The target was a K1 capsule-specific polysaccharide lyase C-terminal domain-containing protein, possibly just one domain of it: MRASKERDYDIAPSGTFVCNGTTAVTVANDEVKLESHILITLNTVGGTVGALPAIKTKTAGTGFTVAGTASDTSTYNYVIL

The starting binder was an antibody Fv, numbered here sequentially along each chain: VH: EVQLVESGGGLVQPGGSLRLSCAASGYTFTDYDIHWVRQAPGKGLEWIGGIDPDNGNTIFSPKFKGRFTISADTSKNTAYLQMNSLRAEDTAVYYCARDRSMGILDYWGQGTLVTVSS VL: DIQMTQSPSSLSASVGDRVTITCRASSSSSEVVVHWYQQKPGKAPKLLIYSSNKLQSGVPSRFSGSRSGTDFTLTISSLQPEDFATYYCQQLYGSSSPTTFGQGTKVEIK

Here is the predicted structure of the unmutated complex.
């Protein structure tokens, strides 16, 4: 008897990071490419929310670094497109 | 050529303090993070922490947070490791290394030996 | 708490042998990346492989890195006399996690 097979659907690589104020946070993810667009949304407020954290660097096959604003310790979602 | 030179190692008694220096040359000091890594005699590598010299922000291994501090002086192209309340288990060679990006430690100093002994 | 197991702790090999060293990461997700280092006695570590499989400039092509699930592998295709050293993996995992080194693999002459 042959079992029914569902297709696996690729979900865009994603995760979270906790902002560390102006200190850059290293986010390891081997799906990052130089042409990737990394979308960031607020998940959970912590400290003082300021401007959206900005990508500082991207390293293909390795990850990205990201920094926020003073006293922002919020959790953010990211999605790699 | 990129060069990192550690200094400040030596013999210190338990409970003492010591400050190590990592003098950098051959590149723009503020463009790259500096990490400290130690190695006890006959043992493996142990990451301590790092600093972004452009803004002075630091990160630490949980093991060392609160015991050690890291700073940098951009006028001297030098990073520092301040070690307090030293114990025999802190006996190691201490390296500084340049972080090219994402923890990729592409250049290392030759290390400085710290011996903590009564 | 991130745990990483490097194996073997030591091995004996002859010049010309194929050598394989494994670092088992804490997760199979895309949020794990490994770098590899070589250290000779009395010397600082030297970067060999970054981003799991990318060869550092100036490193001979006999060195390679690969990943299968949680297993990250350093391979030396044909061991040379200058390759007798200790090898370390370094894991990065996700965000805000401290990086950690494996315990090392000493490659000795047989």
């Amino acid at each position: 008897m042959r079992a029914s097979k569902e297709r696996d659907y690729d979900i865009a690589p994603s995760g979270t990071f906790v902002c560390n104020g102006t200190t850059a946070v290293t986010v390891a993810n081997d799906e990052v490419k130089l042409e990737s667009h990394i979308l960031i949304t607020l998940n959970t407020v912590g400290g003082t929310v300021g401007a959206l954290p900005a990508i500082k660097t991207k390293t293909a096959g390795t990850g990205f670094t990201v920094a926020g604003t003073a006293s922002d310790t919020s959790t953010y979602n990211y999605v790699i497109l | 050529e990129v060069q990192l030179v550690e200094s400040g190692g030596g013999l210190v008694q338990p409970g003492g303090s010591l400050r190590l220096s990592c003098a950098a040359s051959g590149y723009t000091f503020t463009d790259y993070d500096i990490h400290w890594v130690r190695q006890a005699p006959g043992k493996g590598l142990e990451w301590i922490g790092g600093i972004d010299p452009d803004n002075g922000n630091t990160i630490f291994s949980p093991k060392f947070k609160g015991r050690f501090t890291i700073s940098a002086d951009t006028s001297k192209n030098t990073a520092y490791l301040q070690m307090n309340s030293l114990r025999a288990e802190d006996t190691a060679v201490y390296y500084c290394a340049r972080d090219r990006s994402m923890g990729i430690l592409d250049y290392w100093g030759q290390g400085t030996l710290v011996t903590v002994s009564s | 708490d991130i745990q990483m197991t490097q194996s073997p702790s030591s091995l004996s090999a002859s010049v010309g042998d194929r050598v394989t060293i494994t670092c088992r990461a804490s997760s199979s997700s895309s949020e794990v990346v490994v770098h590899w280092y070589q250290q000779k006695p009395g010397k600082a570590p030297k970067l060999l492989i970054y981003s799991s499989n990318k060869l550092q400039s100036g490193v001979p092509s006999r060195f390679s890195g690969s990943r299968s699930g949680t297993d990250f592998t350093l391979t030396i295709s044909s061991l040379q006399p200058e390759d007798f050293a200790t090898y370390y993996c370094q894991q990065l995992y996700g965000s805000s996690s401290p990086t950690t080194f494996g315990q090392g693999t000493k490659v000795e002459i047989k």

The site spanned threonine-rich target strands and the loops at T22–T23, N29–E31 and A60–G61. VH M102 lay against target T26, A28, T59, T62, G63 and F64, while VH D52 and VL R67 formed salt bridges with target K56 and D30, respectively. All structures and outcomes here were predicted, not measured. Each variant was compared with its parent, the best design up to that point.

With VL S95L applied, predicted binding was about maintained. The serine had hydrogen-bonded to the target T16 backbone and rested against F17, whereas leucine only grazed V25 and T26. VL S30 and VL E31 lost their hydrogen bonds, but new contacts, including a salt bridge from VH D33 to target K56, may have compensated. The parent stayed.

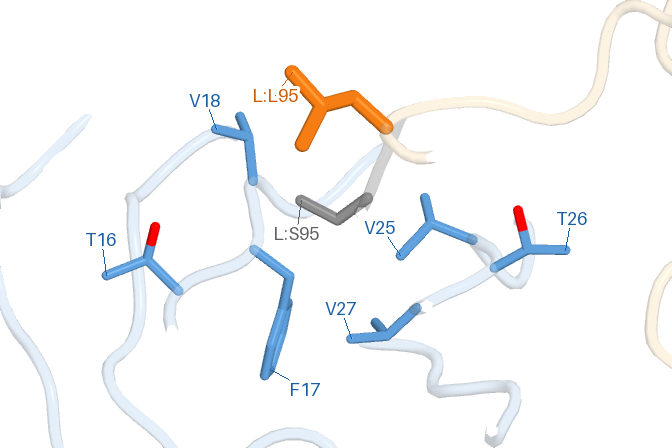
VL S95L near target T16, F17, V25 and T26, with the old side chain gray, the new one orange and target residues blue. Dashes in these pictures mark polar contacts in a single prediction; some don't hold up in repeat predictions, and the text doesn't count them.

VL V32R made no appreciable difference to predicted complex formation and was dropped. Like the valine, arginine merely brushed target D30, forming no salt bridge despite its opposite charge.

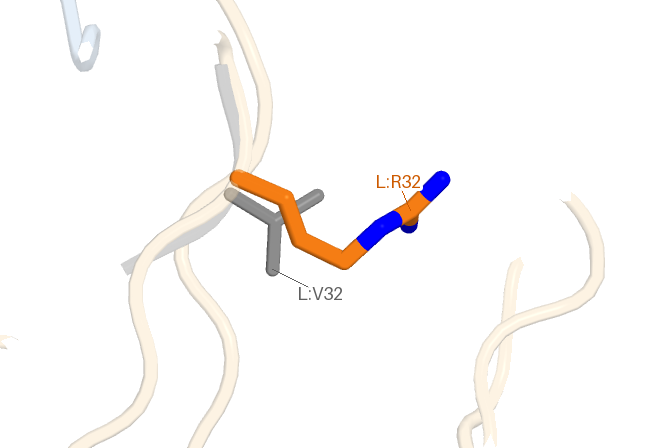
VL V32R, with no target residue close enough to be drawn.

Once VH D54G was introduced, the binder was predicted to bind more tightly, and this variant became the parent. Neither residue touched the target steadily, so the contacts did not explain the gain. Removing a charge or freeing the CDR-H2 backbone may have helped.

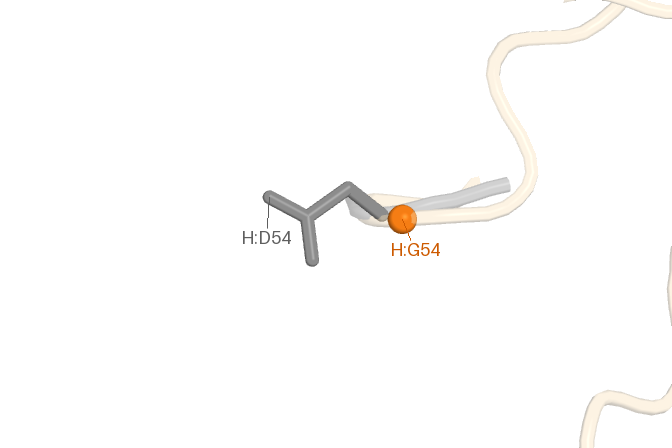
VH D54G, with no target residue within drawing range.

Given VH S101N, the binder was expected to bind no differently, and the parent stayed. Asparagine preserved the serine's hydrogen bond to target T59, while VL V33 gained contact with target A28.

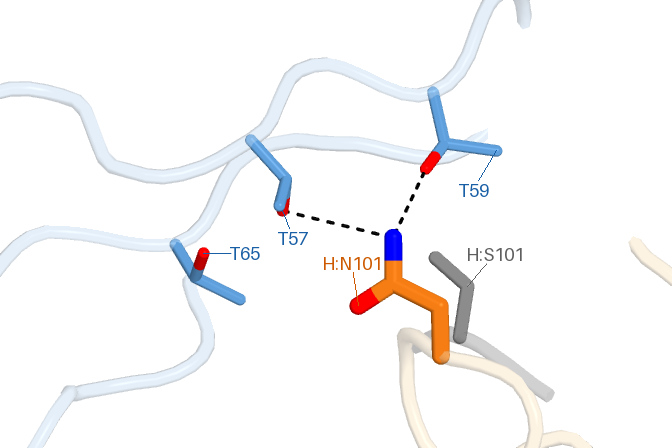
VH S101N beside target T57, T59 and T65.

With VL S30R applied, modelled binding was essentially unchanged, and the change was left behind. Arginine kept the backbone hydrogen bond with target D30 and packed against D30 and E31. It exchanged a hydrogen bond to target N29 for a salt bridge with target E31, apparently an even trade.

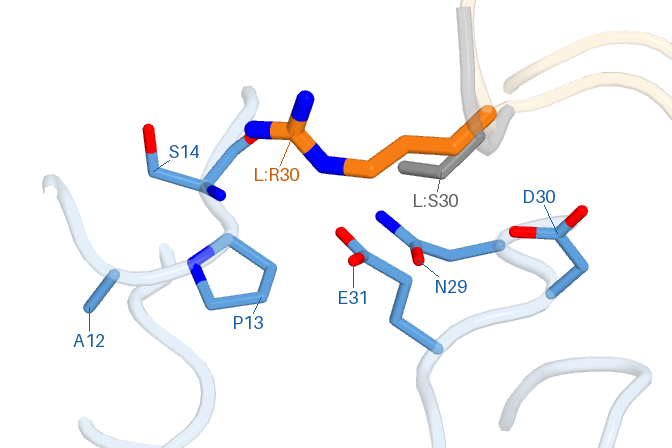
VL S30R near target N29, D30 and E31.

The predicted consequence of VH N57Y/VL E31L was a large loss. The asparagine had hydrogen-bonded to target T23 and the glutamate to target Y78. With both replaced, the binder could not be placed reliably, and neither change could be blamed individually.

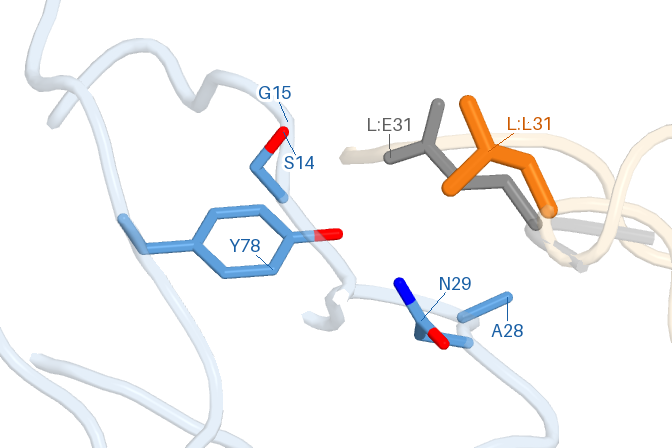
VL E31L near target A28, N29 and Y78.

Once VL L92F was introduced, predicted binding was far looser. Leucine had only skimmed target T26 and A28, yet phenylalanine left no dependable model of the complex. Perhaps the rigid ring did not fit or disturbed CDR-L3.

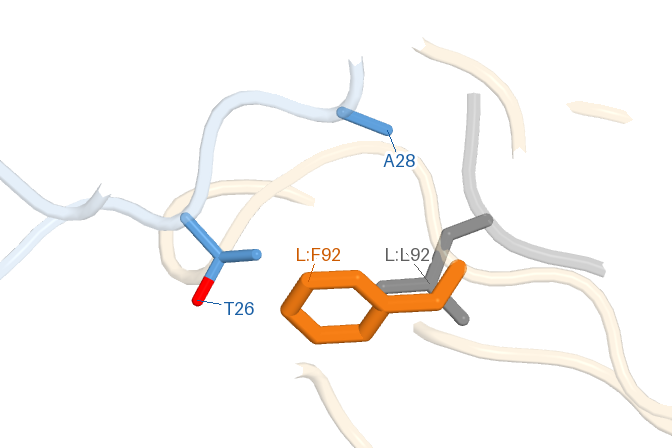
VL L92F laid onto the parent's pose, beside target T26 and A28.

Given VL E31R, the binder was expected to bind worse. Glutamate had accepted a hydrogen bond from target Y78, a role arginine cannot fill, and the new side chain only brushed that area. Neighboring VL S30 also lost its bond to target N29.

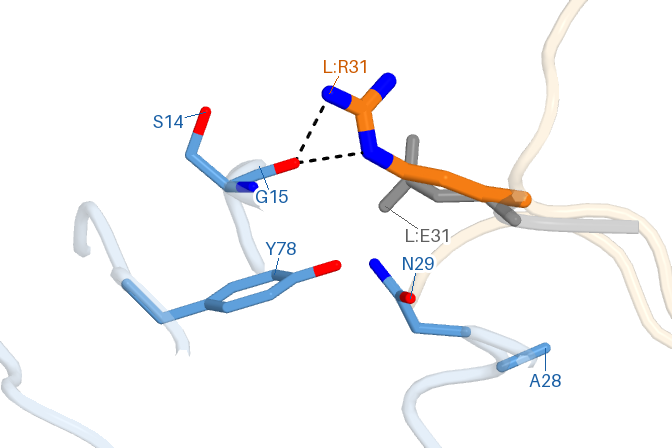
VL E31R among target S14, A28, N29 and Y78.

With VH S101G applied, binding was presumably maintained, and the parent stayed. Glycine gave up the hydrogen bond to target T59, and a few other contacts faded. Meanwhile VH D33 reached target K56 and VL K54 engaged target G61, possibly offsetting those losses.

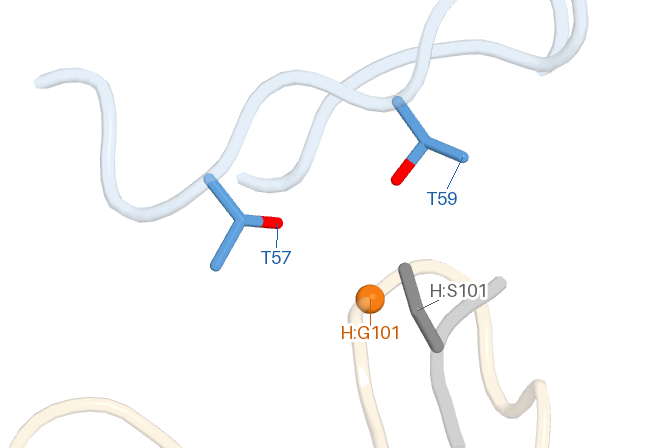
VH S101G beside target T57 and T59.

For VL V33S/S95L, the computed result was a loss. Serine surrendered the valine's packing against target D30 and T62, and the leucine found no lasting partner. Since VL S95L alone had been neutral in an earlier parent, suspicion fell on losing the valine, though that change was not tested separately.

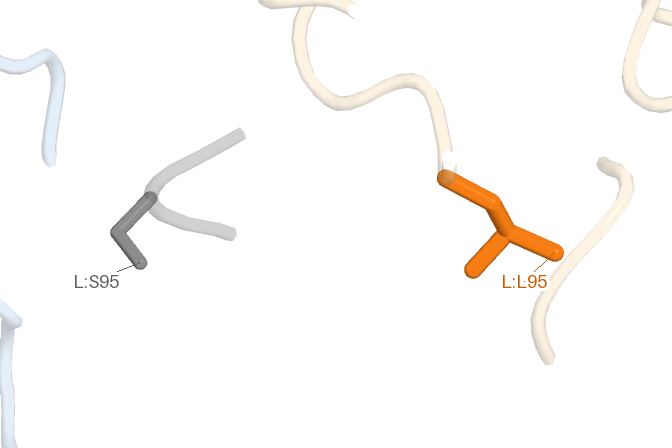
VL S95L with the parent laid onto the new pose, and no target residue near enough to be drawn.

Once VH N57L/VL K54R was introduced, the binder was predicted to bind more loosely. Leucine still rested on target T23 but could not hydrogen-bond to it, and arginine lost the lysine's bond to the target A60 backbone. The salt bridge from VH D52 to target K56 also disappeared. Either change could have been responsible.

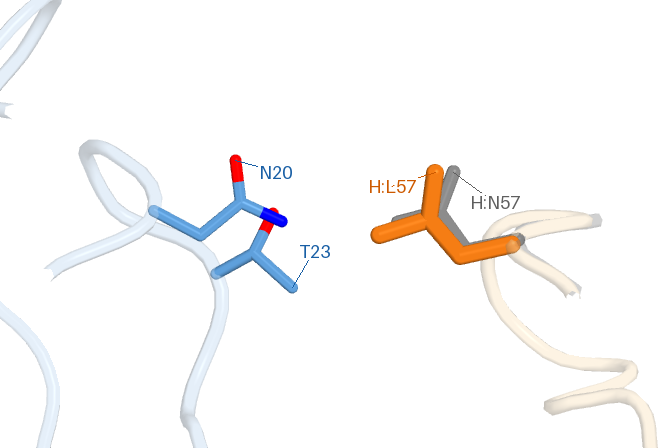
VH N57L near target N20 and T23, with the parent laid onto the new pose.

Given VH M102S/VL S96G, the binder was expected to bind far worse. Serine retained only target T62 from the methionine's broad footprint, and VH D52 lost its salt bridge. The glycine added a backbone hydrogen bond with target T26, where the old residue had no stable contact. Lost nonpolar packing was the likeliest cause, although the changes were not separated.

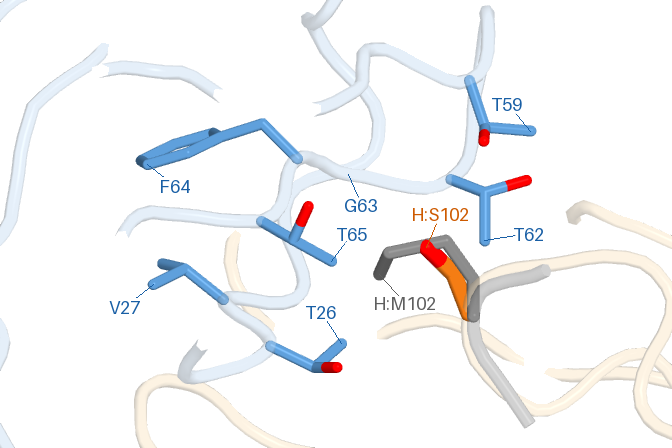
VH M102S against target T26, T59, T62, G63 and F64.

With VL E31Y/V33N applied, predicted binding was greatly reduced. Neither new residue held on to the target, so both the hydrogen bond to Y78 and the packing on D30 and T62 were gone. New polar contacts from VH evidently did not make up for the pair.

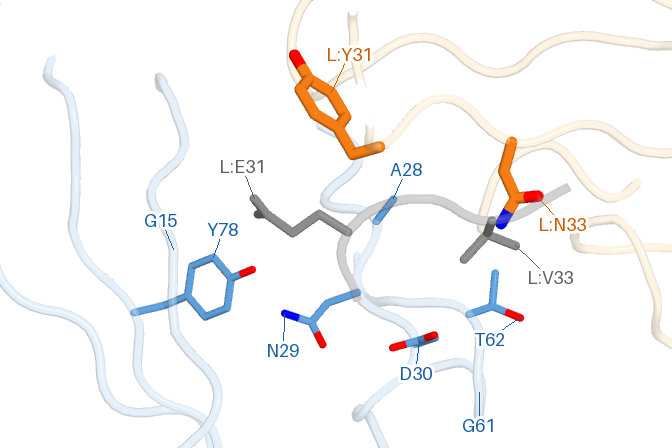
VL E31Y/V33N near target N29, D30, T62 and Y78.

VL E31T/G94Y brought a predicted loss in complex formation. The shorter threonine made only glancing contact with target Y78. Tyrosine packed against target T16 and F17, but the glycine's backbone hydrogen bond with A28 vanished, as did the packing of VL S95 on F17. The new aromatic contact may thus have come at the expense of existing ones.

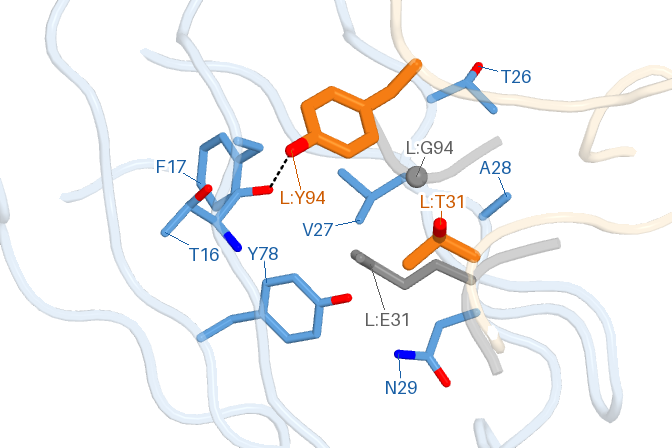
VL E31T/G94Y near target T16, F17, A28 and Y78.

Once VH S101N/G103Y was introduced, the binder was predicted to bind more tightly, and both changes passed into the new parent. Asparagine now hydrogen-bonded to target T57 as well as T59. Tyrosine packed on target T26, where glycine had contributed no steady contact, and VL V33 and VL L92 settled against target A28. Because VH S101N alone had been neutral, the tyrosine probably drove the gain, by itself or together with the asparagine.

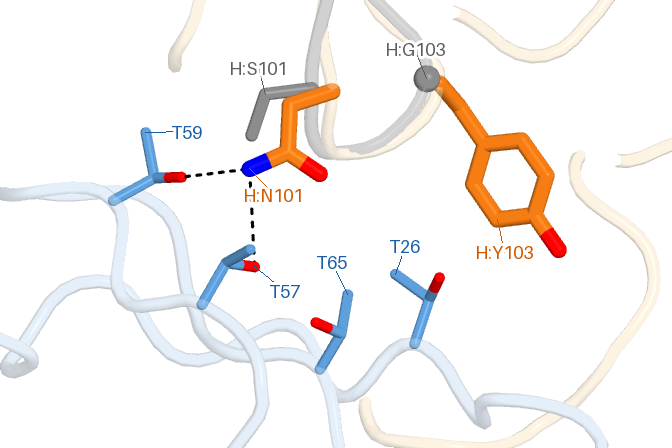
VH S101N/G103Y beside target T26, T57 and T59.

Given VL S51G, the binder was expected to bind better, and this variant became the parent. Serine had hydrogen-bonded to and packed against target T62, whereas glycine only grazed G61 and T62. VL K54 also lost its bond to target A60. These losses did not explain the gain, though extra room beside the target loop might have mattered.

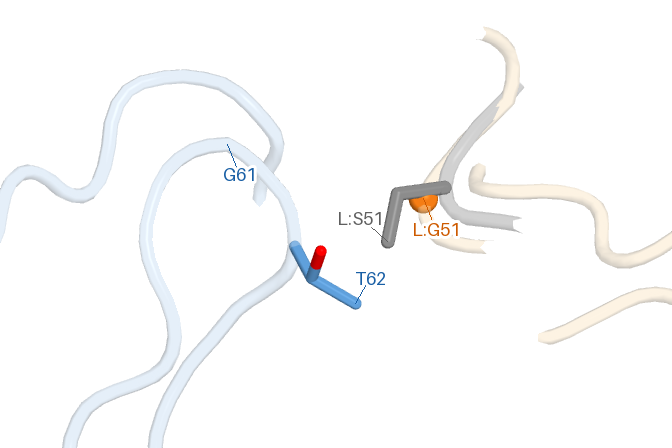
VL S51G beside target G61 and T62.

With VL L92D applied, predicted binding fell sharply, and no reliable complex emerged. The leucine had been packing on target A28, whose methyl group would be a poor neighbor for a carboxylate.

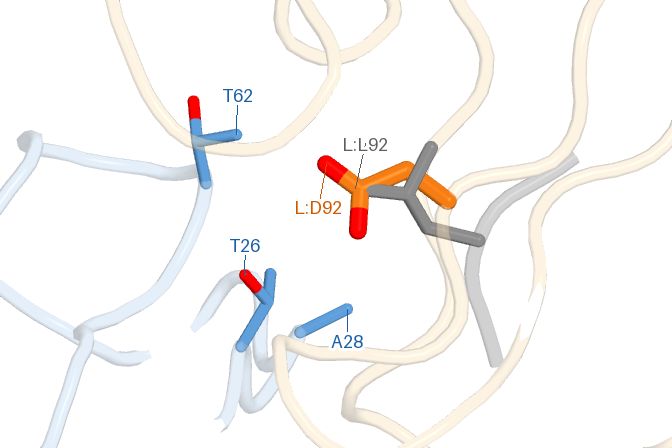
VL L92D laid onto the parent's pose, near target T26, A28 and T62.

The computed consequence of VL V33I/G51D was a large loss. Isoleucine kept the valine's contacts with target A28, D30 and T62, and aspartate restored a hydrogen bond and packing at T62. However, VH D52 lost its salt bridge with target K56, and VH N57 its bond to target T22. Added bulk or charge may have shifted the binder, but neither change was isolated.

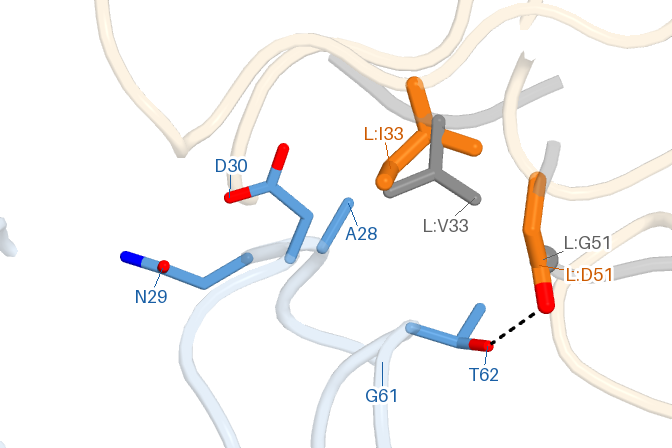
VL V33I/G51D near target A28, D30, G61 and T62.

The best design overall carried VH D54G/S101N/G103Y and VL S51G. It had a confidently modelled interface and was predicted to bind far better than the starting Fv: VH: EVQLVESGGGLVQPGGSLRLSCAASGYTFTDYDIHWVRQAPGKGLEWIGGIDPGNGNTIFSPKFKGRFTISADTSKNTAYLQMNSLRAEDTAVYYCARDRNMYILDYWGQGTLVTVSS VL: DIQMTQSPSSLSASVGDRVTITCRASSSSSEVVVHWYQQKPGKAPKLLIYGSNKLQSGVPSRFSGSRSGTDFTLTISSLQPEDFATYYCQQLYGSSSPTTFGQGTKVEIK

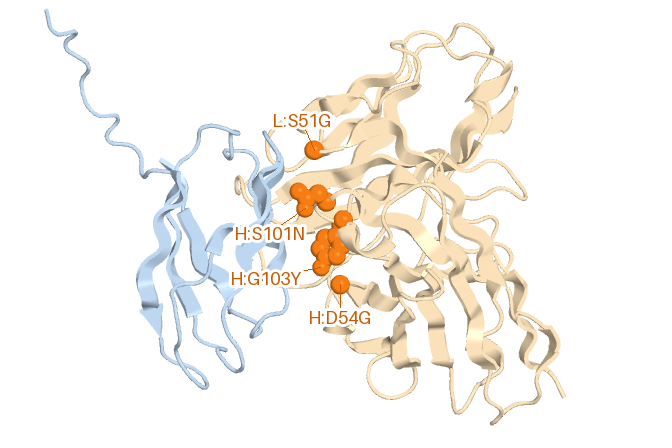
The final complex, with the target pale blue, the binder pale orange and side chains that differ from the start as orange spheres.

The predictions favored nonpolar packing around target T26, A28 and T62, supplied by a long, flexible methionine at VH 102, tyrosine at VH 103, valine at VL 33 and leucine at VL 92. Around this core, the favored design placed VH D52 against target K56, VL R67 against target D30, VH N57 against target T22 and T23, and VL E31 against target Y78. VL G94 bonded to the target A28 backbone. Glycine was preferred at VH 54 and VL 51, while VH 101, VL 30, VL 32 and VL 95 tolerated substitution.

The predictions argued against phenylalanine or aspartate at VL 92 and arginine at VL 31. More tentatively, since the evidence came from paired changes, they discouraged other replacements of VL E31, small polar residues at VH 102 or VL 33, loss of VH N57, bulk at VL 94 and aspartate at VL 51. An added hydrogen bond or salt bridge did not by itself ensure better predicted binding.